Binding a helical face of a bacterial PIN-like domain with a nanobody

This site on a bacterial PIN-like domain-containing protein mixes aromatic and aliphatic side chains with charged groups and exposed loop backbone. A binder has to cover the greasy parts without stranding polar groups away from water. All structures and outcomes here are computational predictions, untested by experiment.

Target sequence: MAKTVLFIDFENIQTIDLPTLKDSDVEIKIFVGESQQKIPFDLVRSAQEFGGSIEWVKIDGTGKNALDFHIAFYLGRLSAAAQRSASFIILSKDTGFDPLVRYVKRHHIACRRINSILELSKRGELLTLSNELVDKVMENLSKIHKNRRPRTRKTLHQHIHGLFQKKESEATINTLIDALFVQNKLAEENNKLIYHF

Starting nanobody: EVQLVESGGGQVETGGSLRLSCQASGSLDDLLFVAWFRQRPGKEREFVATILIASDRTTYGSSVKGRFTISRDNAKSTVYLQMNSLKPEDTAVYYCYALQLGGESWGQGTQVTVSS

Co-folded model of the target and the binder:
Amino acid sequence: MAKTVLFIDFENIQTIDLPTLKDSDVEIKIFVGESQQKIPFDLVRSAQEFGGSIEWVKIDGTGKNALDFHIAFYLGRLSAAAQRSASFIILSKDTGFDPLVRYVKRHHIACRRINSILELSKRGELLTLSNELVDKVMENLSKIHKNRRPRTRKTLHQHIHGLFQKKESEATINTLIDALFVQNKLAEENNKLIYHF
Amino acid sequence: EVQLVESGGGQVETGGSLRLSCQASGSLDDLLFVAWFRQRPGKEREFVATILIASDRTTYGSSVKGRFTISRDNAKSTVYLQMNSLKPEDTAVYYCYALQLGGESWGQGTQVTVSS
């Protein structure tokens, strides 16, 4: 399973909704610059819930670009250790990271810069969701003629619940259905489902 | 693995200048960054300066900021450290360091001695 490492440029992005990442398999490195004397208590409390999945890195900053080199250093070391099994995300509005991102991508390591934690939100996860449960739902529905498929979200939920023999939670099933919508495999018009497959 | 060869060390009087060179065995564009470290007598190795190759962004250790300048020449596959306003405290062995996505490399070091 690929490991995702999130580098947070706290000098640039100071409002971070960490709870949105609680159930993600993400390691987080939060880089704090020399000029940042205060960290919000709610952020610290939220970070404690991640345990060892969060590391705070204090930058002994003597230049505008000290953060860049700390991130580059961690990225180089972690990518060497993980080889091809890790992906890296830099949370920063500083486009000066884009050459670094391009360099890493040319060496076949997944890396991107995002401007907001919302890009890692539920929608972002849903866009890329691919697992055995999604595959099973897609295979099952594809075998059913369109005229006989569930016509509403509610009846689709009931169908999927039955497909998994009631072993999957309501939340899990809602996540699967949301993924089908976000991936444009489903649409809704006048409270009716439209199947794009 | 990239090989690094330092040169340009030597003896100089306080207030003088010296330029160190670090020649890489391959293209600098294959590297993530190049850095200079130094080891003063009786001390642990310490950071001096670095340049991020993709962006040319640079940063410096606090003890050398304003006096030292890191730069590069891609055509010669070489990174330089221009050292001005040298002090006896700058006496050290200076090491070139390169990081790439496949590993790291150190040079053999070059001695800089600043006499009073």

Numbering is sequential along each chain and follows no antibody scheme. Each mutant is made from the working design, the best nanobody so far, and compared with it.

The first mutant is T50S+E104L. T50 in CDR2 rests against target F69, and E104 in CDR3 forms a salt bridge with target R77. The mutant is predicted to perform worse than the starting design. It has no reliably modelled pose, and either the lost methyl group or the lost charge could be responsible.

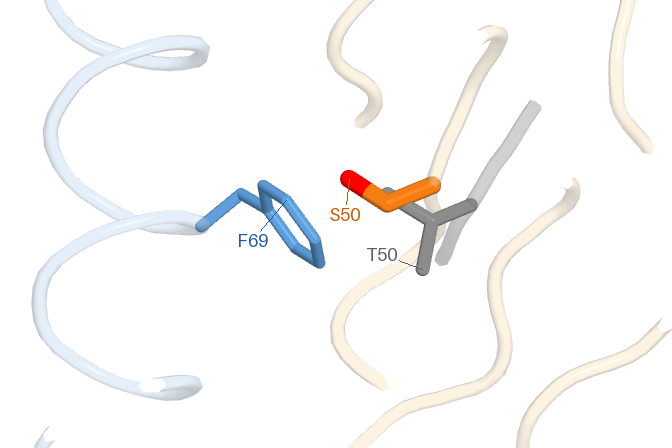
T50S beside target F69, with the old side chain gray, the new one orange and target residues blue. These views use one predicted model apiece and draw its polar contacts as dashes; the description keeps to bonds found in a majority of the models.

L32F changes a CDR1 leucine that lies against target Y103. Predicted affinity decreases. The binder cannot be placed with confidence, so crowding by the ring is only a possibility.

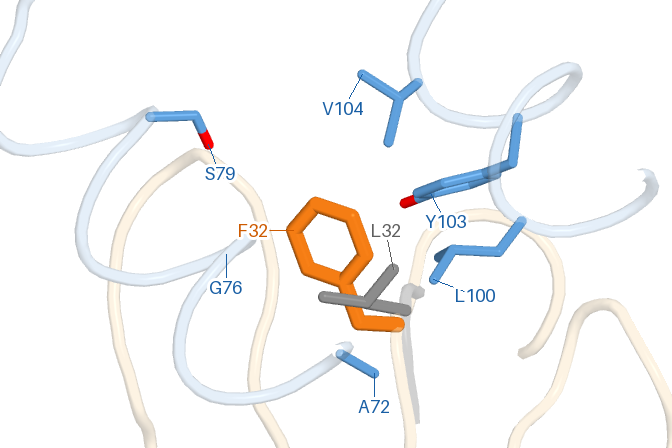
L32F with target A72, G76, L100 and Y103.

T50F replaces the threonine touching target F69 with an aromatic residue. It produces tighter predicted binding and joins the working design. F50 reaches target D68, F69 and A72, while binder L52 gains contact with target L100. The ring probably covers this helix more fully.

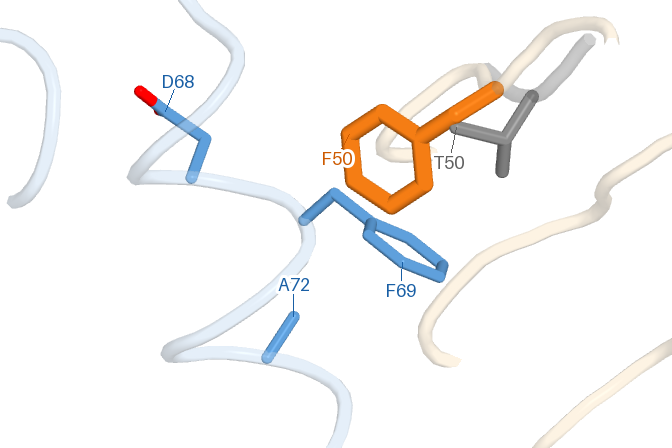
T50F with target D68, F69 and A72.

F50P puts proline in place of the ring spanning target D68, F69 and A72. Modelled engagement is essentially unchanged, and F50 stays. Proline touches only target F69, but binder L52 shifts from target L100 to F69, and binder Y97 meets target F73. This repacking may compensate for the smaller side chain.

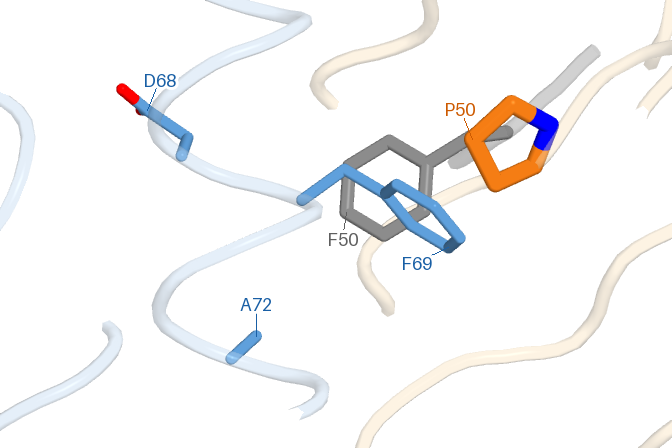
F50P with target D68, F69 and A72.

G102S adds a side chain to a CDR3 glycine that grazes target A80. With this mutation the complex is expected to be more stable, and S102 is kept. The serine only brushes target A80 and R84, but binder L101 gains a backbone-to-backbone hydrogen bond with A80. Binder T59 also bonds to the backbone of target K64, and binder Y97 contacts target F73. The benefit seems indirect, perhaps through a less flexible loop.

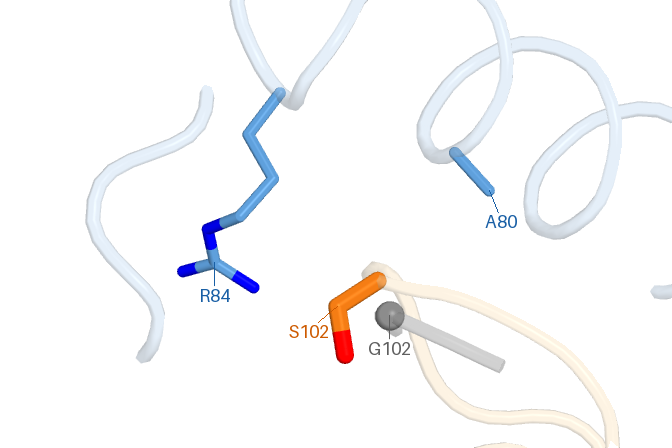
G102S with target A80 and R84.

F50V+T59N alters the ring on target D68, F69 and A72, and the CDR2 threonine that bonds to target K64 and touches N65 and A66. The mutant is predicted to perform far worse than the working design. V50 retains only target F69, N59 loses the hydrogen bond, and binder L32 and F47 lose contact with target A72 and F69, respectively. Packing appears to loosen broadly, though neither mutation can be singled out.

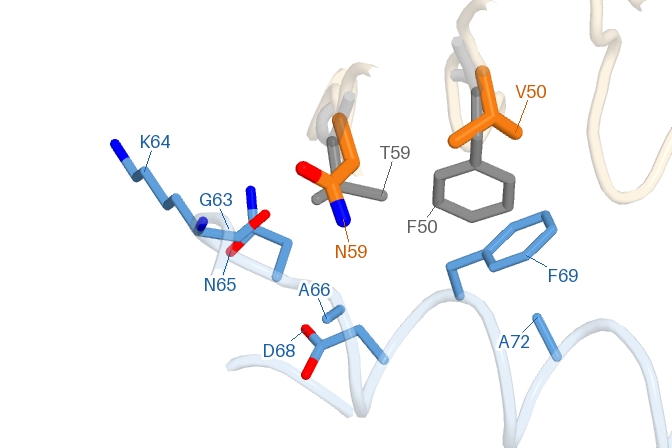
F50V+T59N with target K64, N65, A66, D68, F69 and A72.

L52F+S102G enlarges the CDR2 leucine on target L100 and removes the serine near target A80 and R84. Computed affinity falls sharply, and no dependable pose emerges. Undoing G102S probably contributes, which leaves the effect of F52 uncertain.

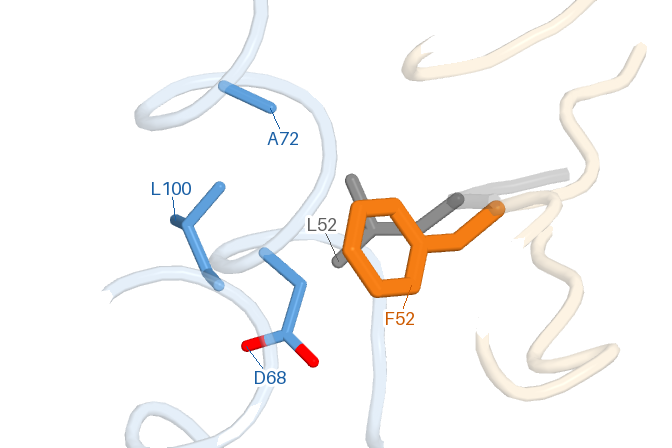
L52F with target D68, A72 and L100.

T59Q lengthens the residue that bonds to the backbone of target K64 and lies against N65 and A66. It produces looser predicted binding. Glutamine keeps the packing but not the bond, while binder F50 loses target D68 and binder Y97 loses target F73. The longer chain may nudge the binder out of position.

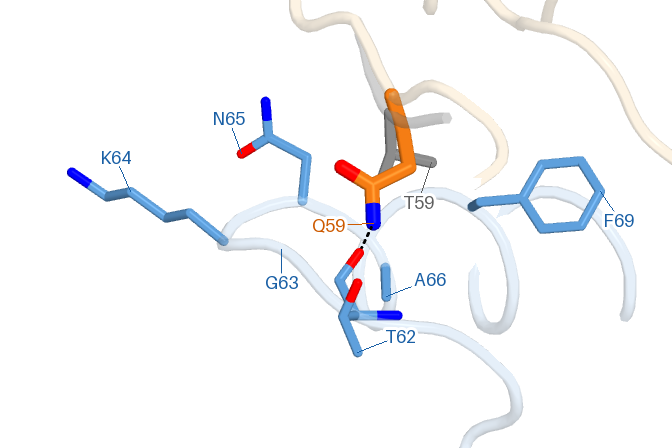
T59Q with target T62 through A66 and F69.

L99G+L101F changes two CDR3 leucines. L99 contacts target F73, G76 and R77, while L101 sits among target Y103, V104, H107 and I109 and makes backbone hydrogen bonds to S79 and A80. Modelled engagement strengthens, and both mutations are carried forward. G99 makes no lasting contact, whereas F101 keeps the leucine's partners and adds target L75. CDR1 also rearranges, with D29 replacing D30 and L32 in backbone bonding to target Y103. The ring may fill its hydrophobic hollow better, or glycine may let the loop settle; their effects cannot be separated.

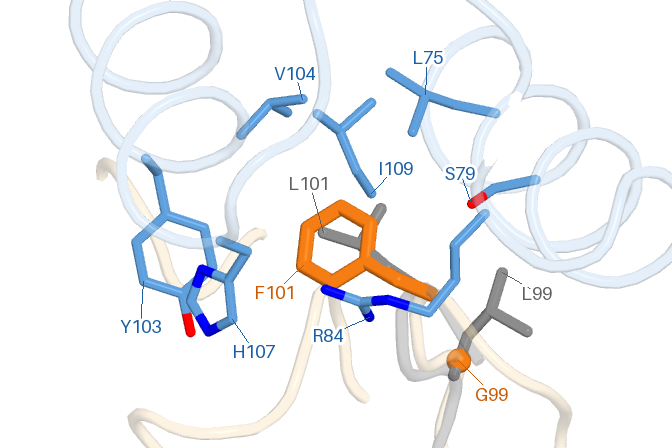
L99G+L101F with target L75, Y103, V104, H107 and I109.

T59I+E104I replaces a threonine now simply resting on target N65 and A66, and a glutamate now only skimming target R77. With both mutations, the complex is expected to be much less stable. I59 adds target T62, and I104 has no steady partner. These contacts do not explain so large a loss.

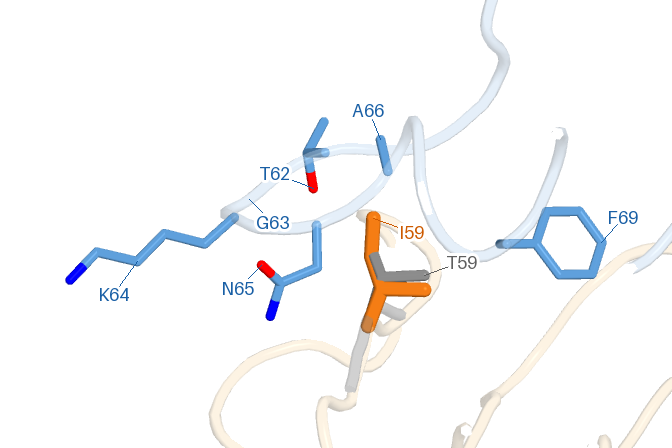
T59I with target T62 through A66 and F69.

T59A trims the threonine beside target N65 and A66. The mutant is predicted to perform on par with the working design, which keeps T59. Alanine touches only target N65, suggesting that the hydroxyl is dispensable at this stage.

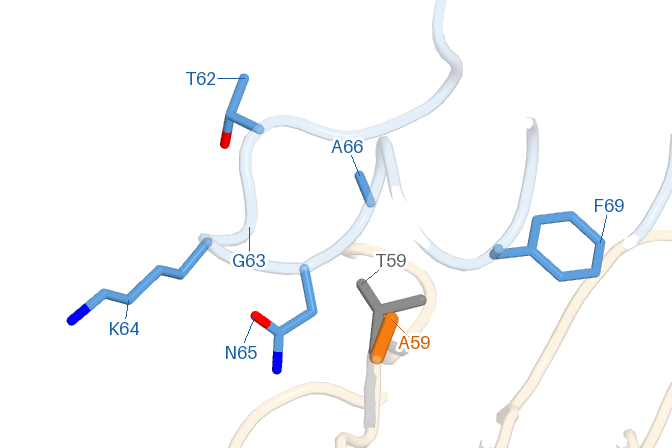
T59A with target T62 through A66 and F69.

D29N+D30E alters two CDR1 aspartates: D29 bonds through its backbone to target Y103, and D30 lightly touches target Y103 and H107. Predicted affinity is maintained, and the pair is not adopted. N29 keeps its backbone bond and adds one to target H107, while E30 stays peripheral. Backbone contacts probably depend little on these side chains.

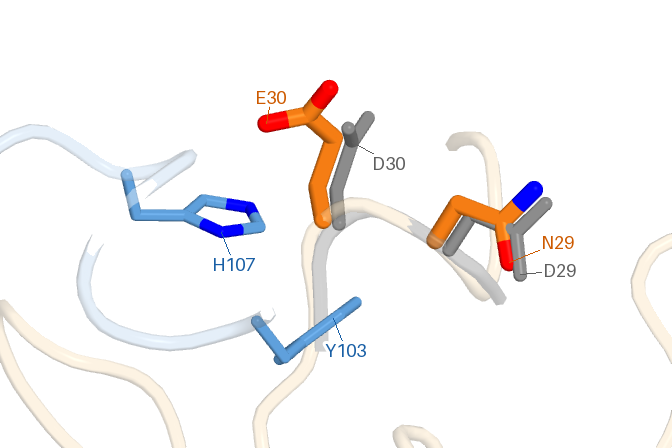
D29N+D30E with target Y103 and H107.

D30F swaps the acid at the edge of target Y103 and H107 for a ring. It produces equivalent predicted binding, so D30 remains. The phenylalanine makes the same glancing contacts, apparently finding nowhere to bury itself.

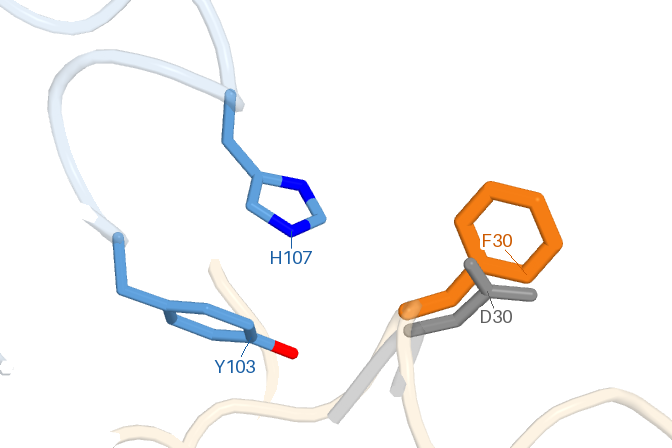
D30F with target Y103 and H107.

F50V+F101E replaces the ring on target D68, F69 and A72 and the ring among target L75, Y103, V104, H107 and I109. Modelled engagement wanes severely, leaving no trustworthy pose. A carboxylate in that hydrophobic hollow should be costly to strip of water, but F50V may account for some or much of the loss.

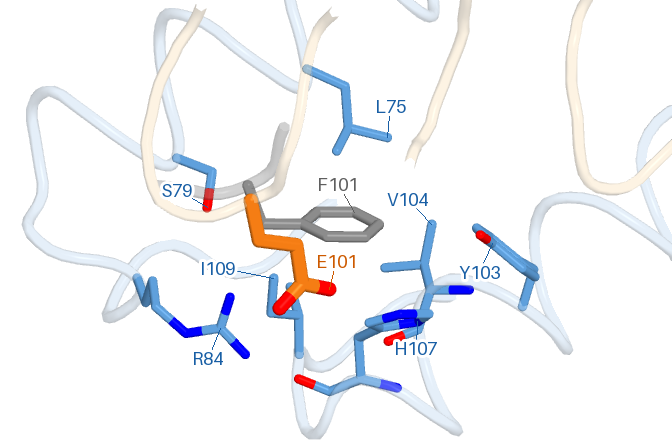
F101E, laid onto the earlier design's pose, with target L75, Y103, V104, H107 and I109.

T59D introduces an acid where threonine meets target N65 and A66. The complex is expected to be about as stable as before, and T59 stays. Aspartate touches target G63 and N65 and hydrogen-bonds to the backbone of K64 and N65. Binder F33 and A35 gain target F69, but binder L32 and F50 lose target A72, and binder R57 loses its hydrogen bond to target N65. Gains and losses plausibly cancel.

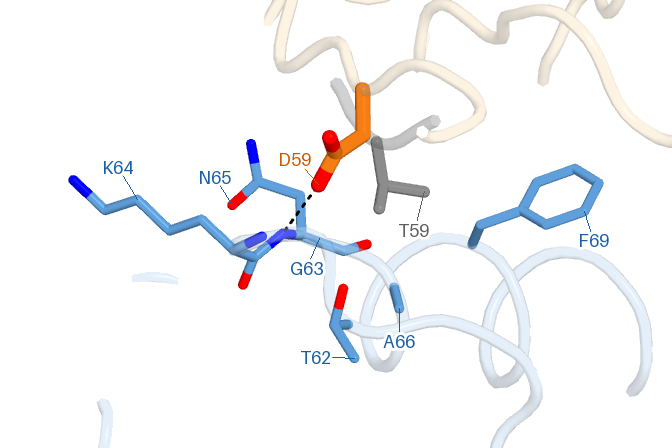
T59D with target T62 through A66 and F69.

L32F is tried in the current working design, where the leucine contacts target A72 and L75. The mutant is predicted to perform far worse. The ring additionally reaches target G76, L100, Y103 and V104, yet binder F101 loses its bond to target S79, and binder A54 and R57 lose packing against target L100 and D68, respectively. Its bulk probably displaces more useful interactions.

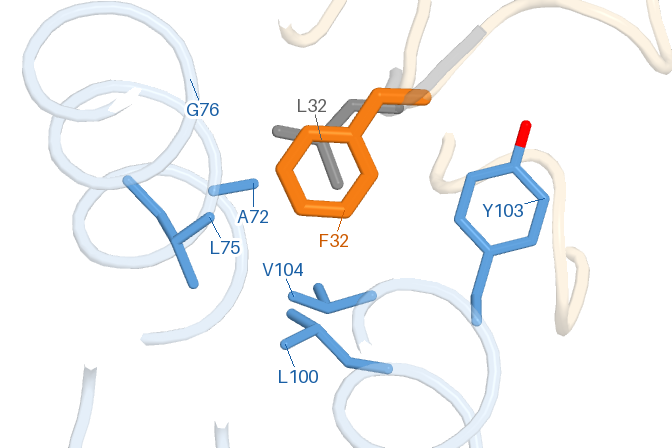
L32F with target A72, L75, G76, L100, Y103 and V104.

F50L exchanges the ring over target D68, F69 and A72 for a branched aliphatic chain. Predicted affinity decreases steeply, and the binder has no convincing placement. Since proline was tolerated in an earlier design, shape and local backbone geometry may matter more here than hydrophobicity alone.

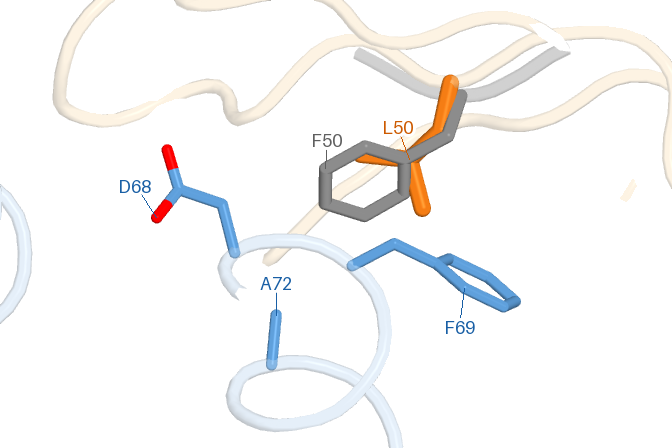
F50L with target D68, F69 and A72.

The best design overall carries T50F+L99G+L101F+G102S. It is predicted to bind far better than the starting nanobody, with moderate confidence in the modelled interface.

Final sequence: EVQLVESGGGQVETGGSLRLSCQASGSLDDLLFVAWFRQRPGKEREFVAFILIASDRTTYGSSVKGRFTISRDNAKSTVYLQMNSLKPEDTAVYYCYAGQFSGESWGQGTQVTVSS

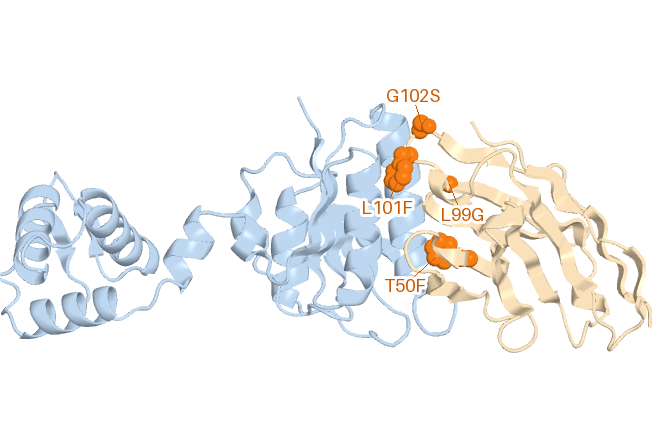
The whole final complex, with the target pale blue, the binder pale orange and side chains that differ from the start as orange spheres.

The predictions favor two aromatic anchors on the binder: F50 against target D68, F69 and A72, and F101, introduced alongside G99, among target L75, Y103, V104, H107 and I109. Serine is preferred to glycine at binder position 102. Around these, binder L32, F33, F47, L52 and Y97 supply hydrophobic packing, and binder R57, which was never varied, forms salt bridges with target D68 and D94. Binder position 59 accepts compact threonine, alanine or aspartate, while positions 29 and 30 tolerate the changes tried without benefiting.

In the binder, the predictions disfavor phenylalanine at 32, leucine at 50 and glutamine at 59. Serine or valine at 50, phenylalanine at 52, asparagine or isoleucine at 59, glutamate at 101 and aliphatic residues at 104 are also suspect, though each was seen only in combination. Added bulk appears to help only where it fits without displacing its neighbors' useful contacts.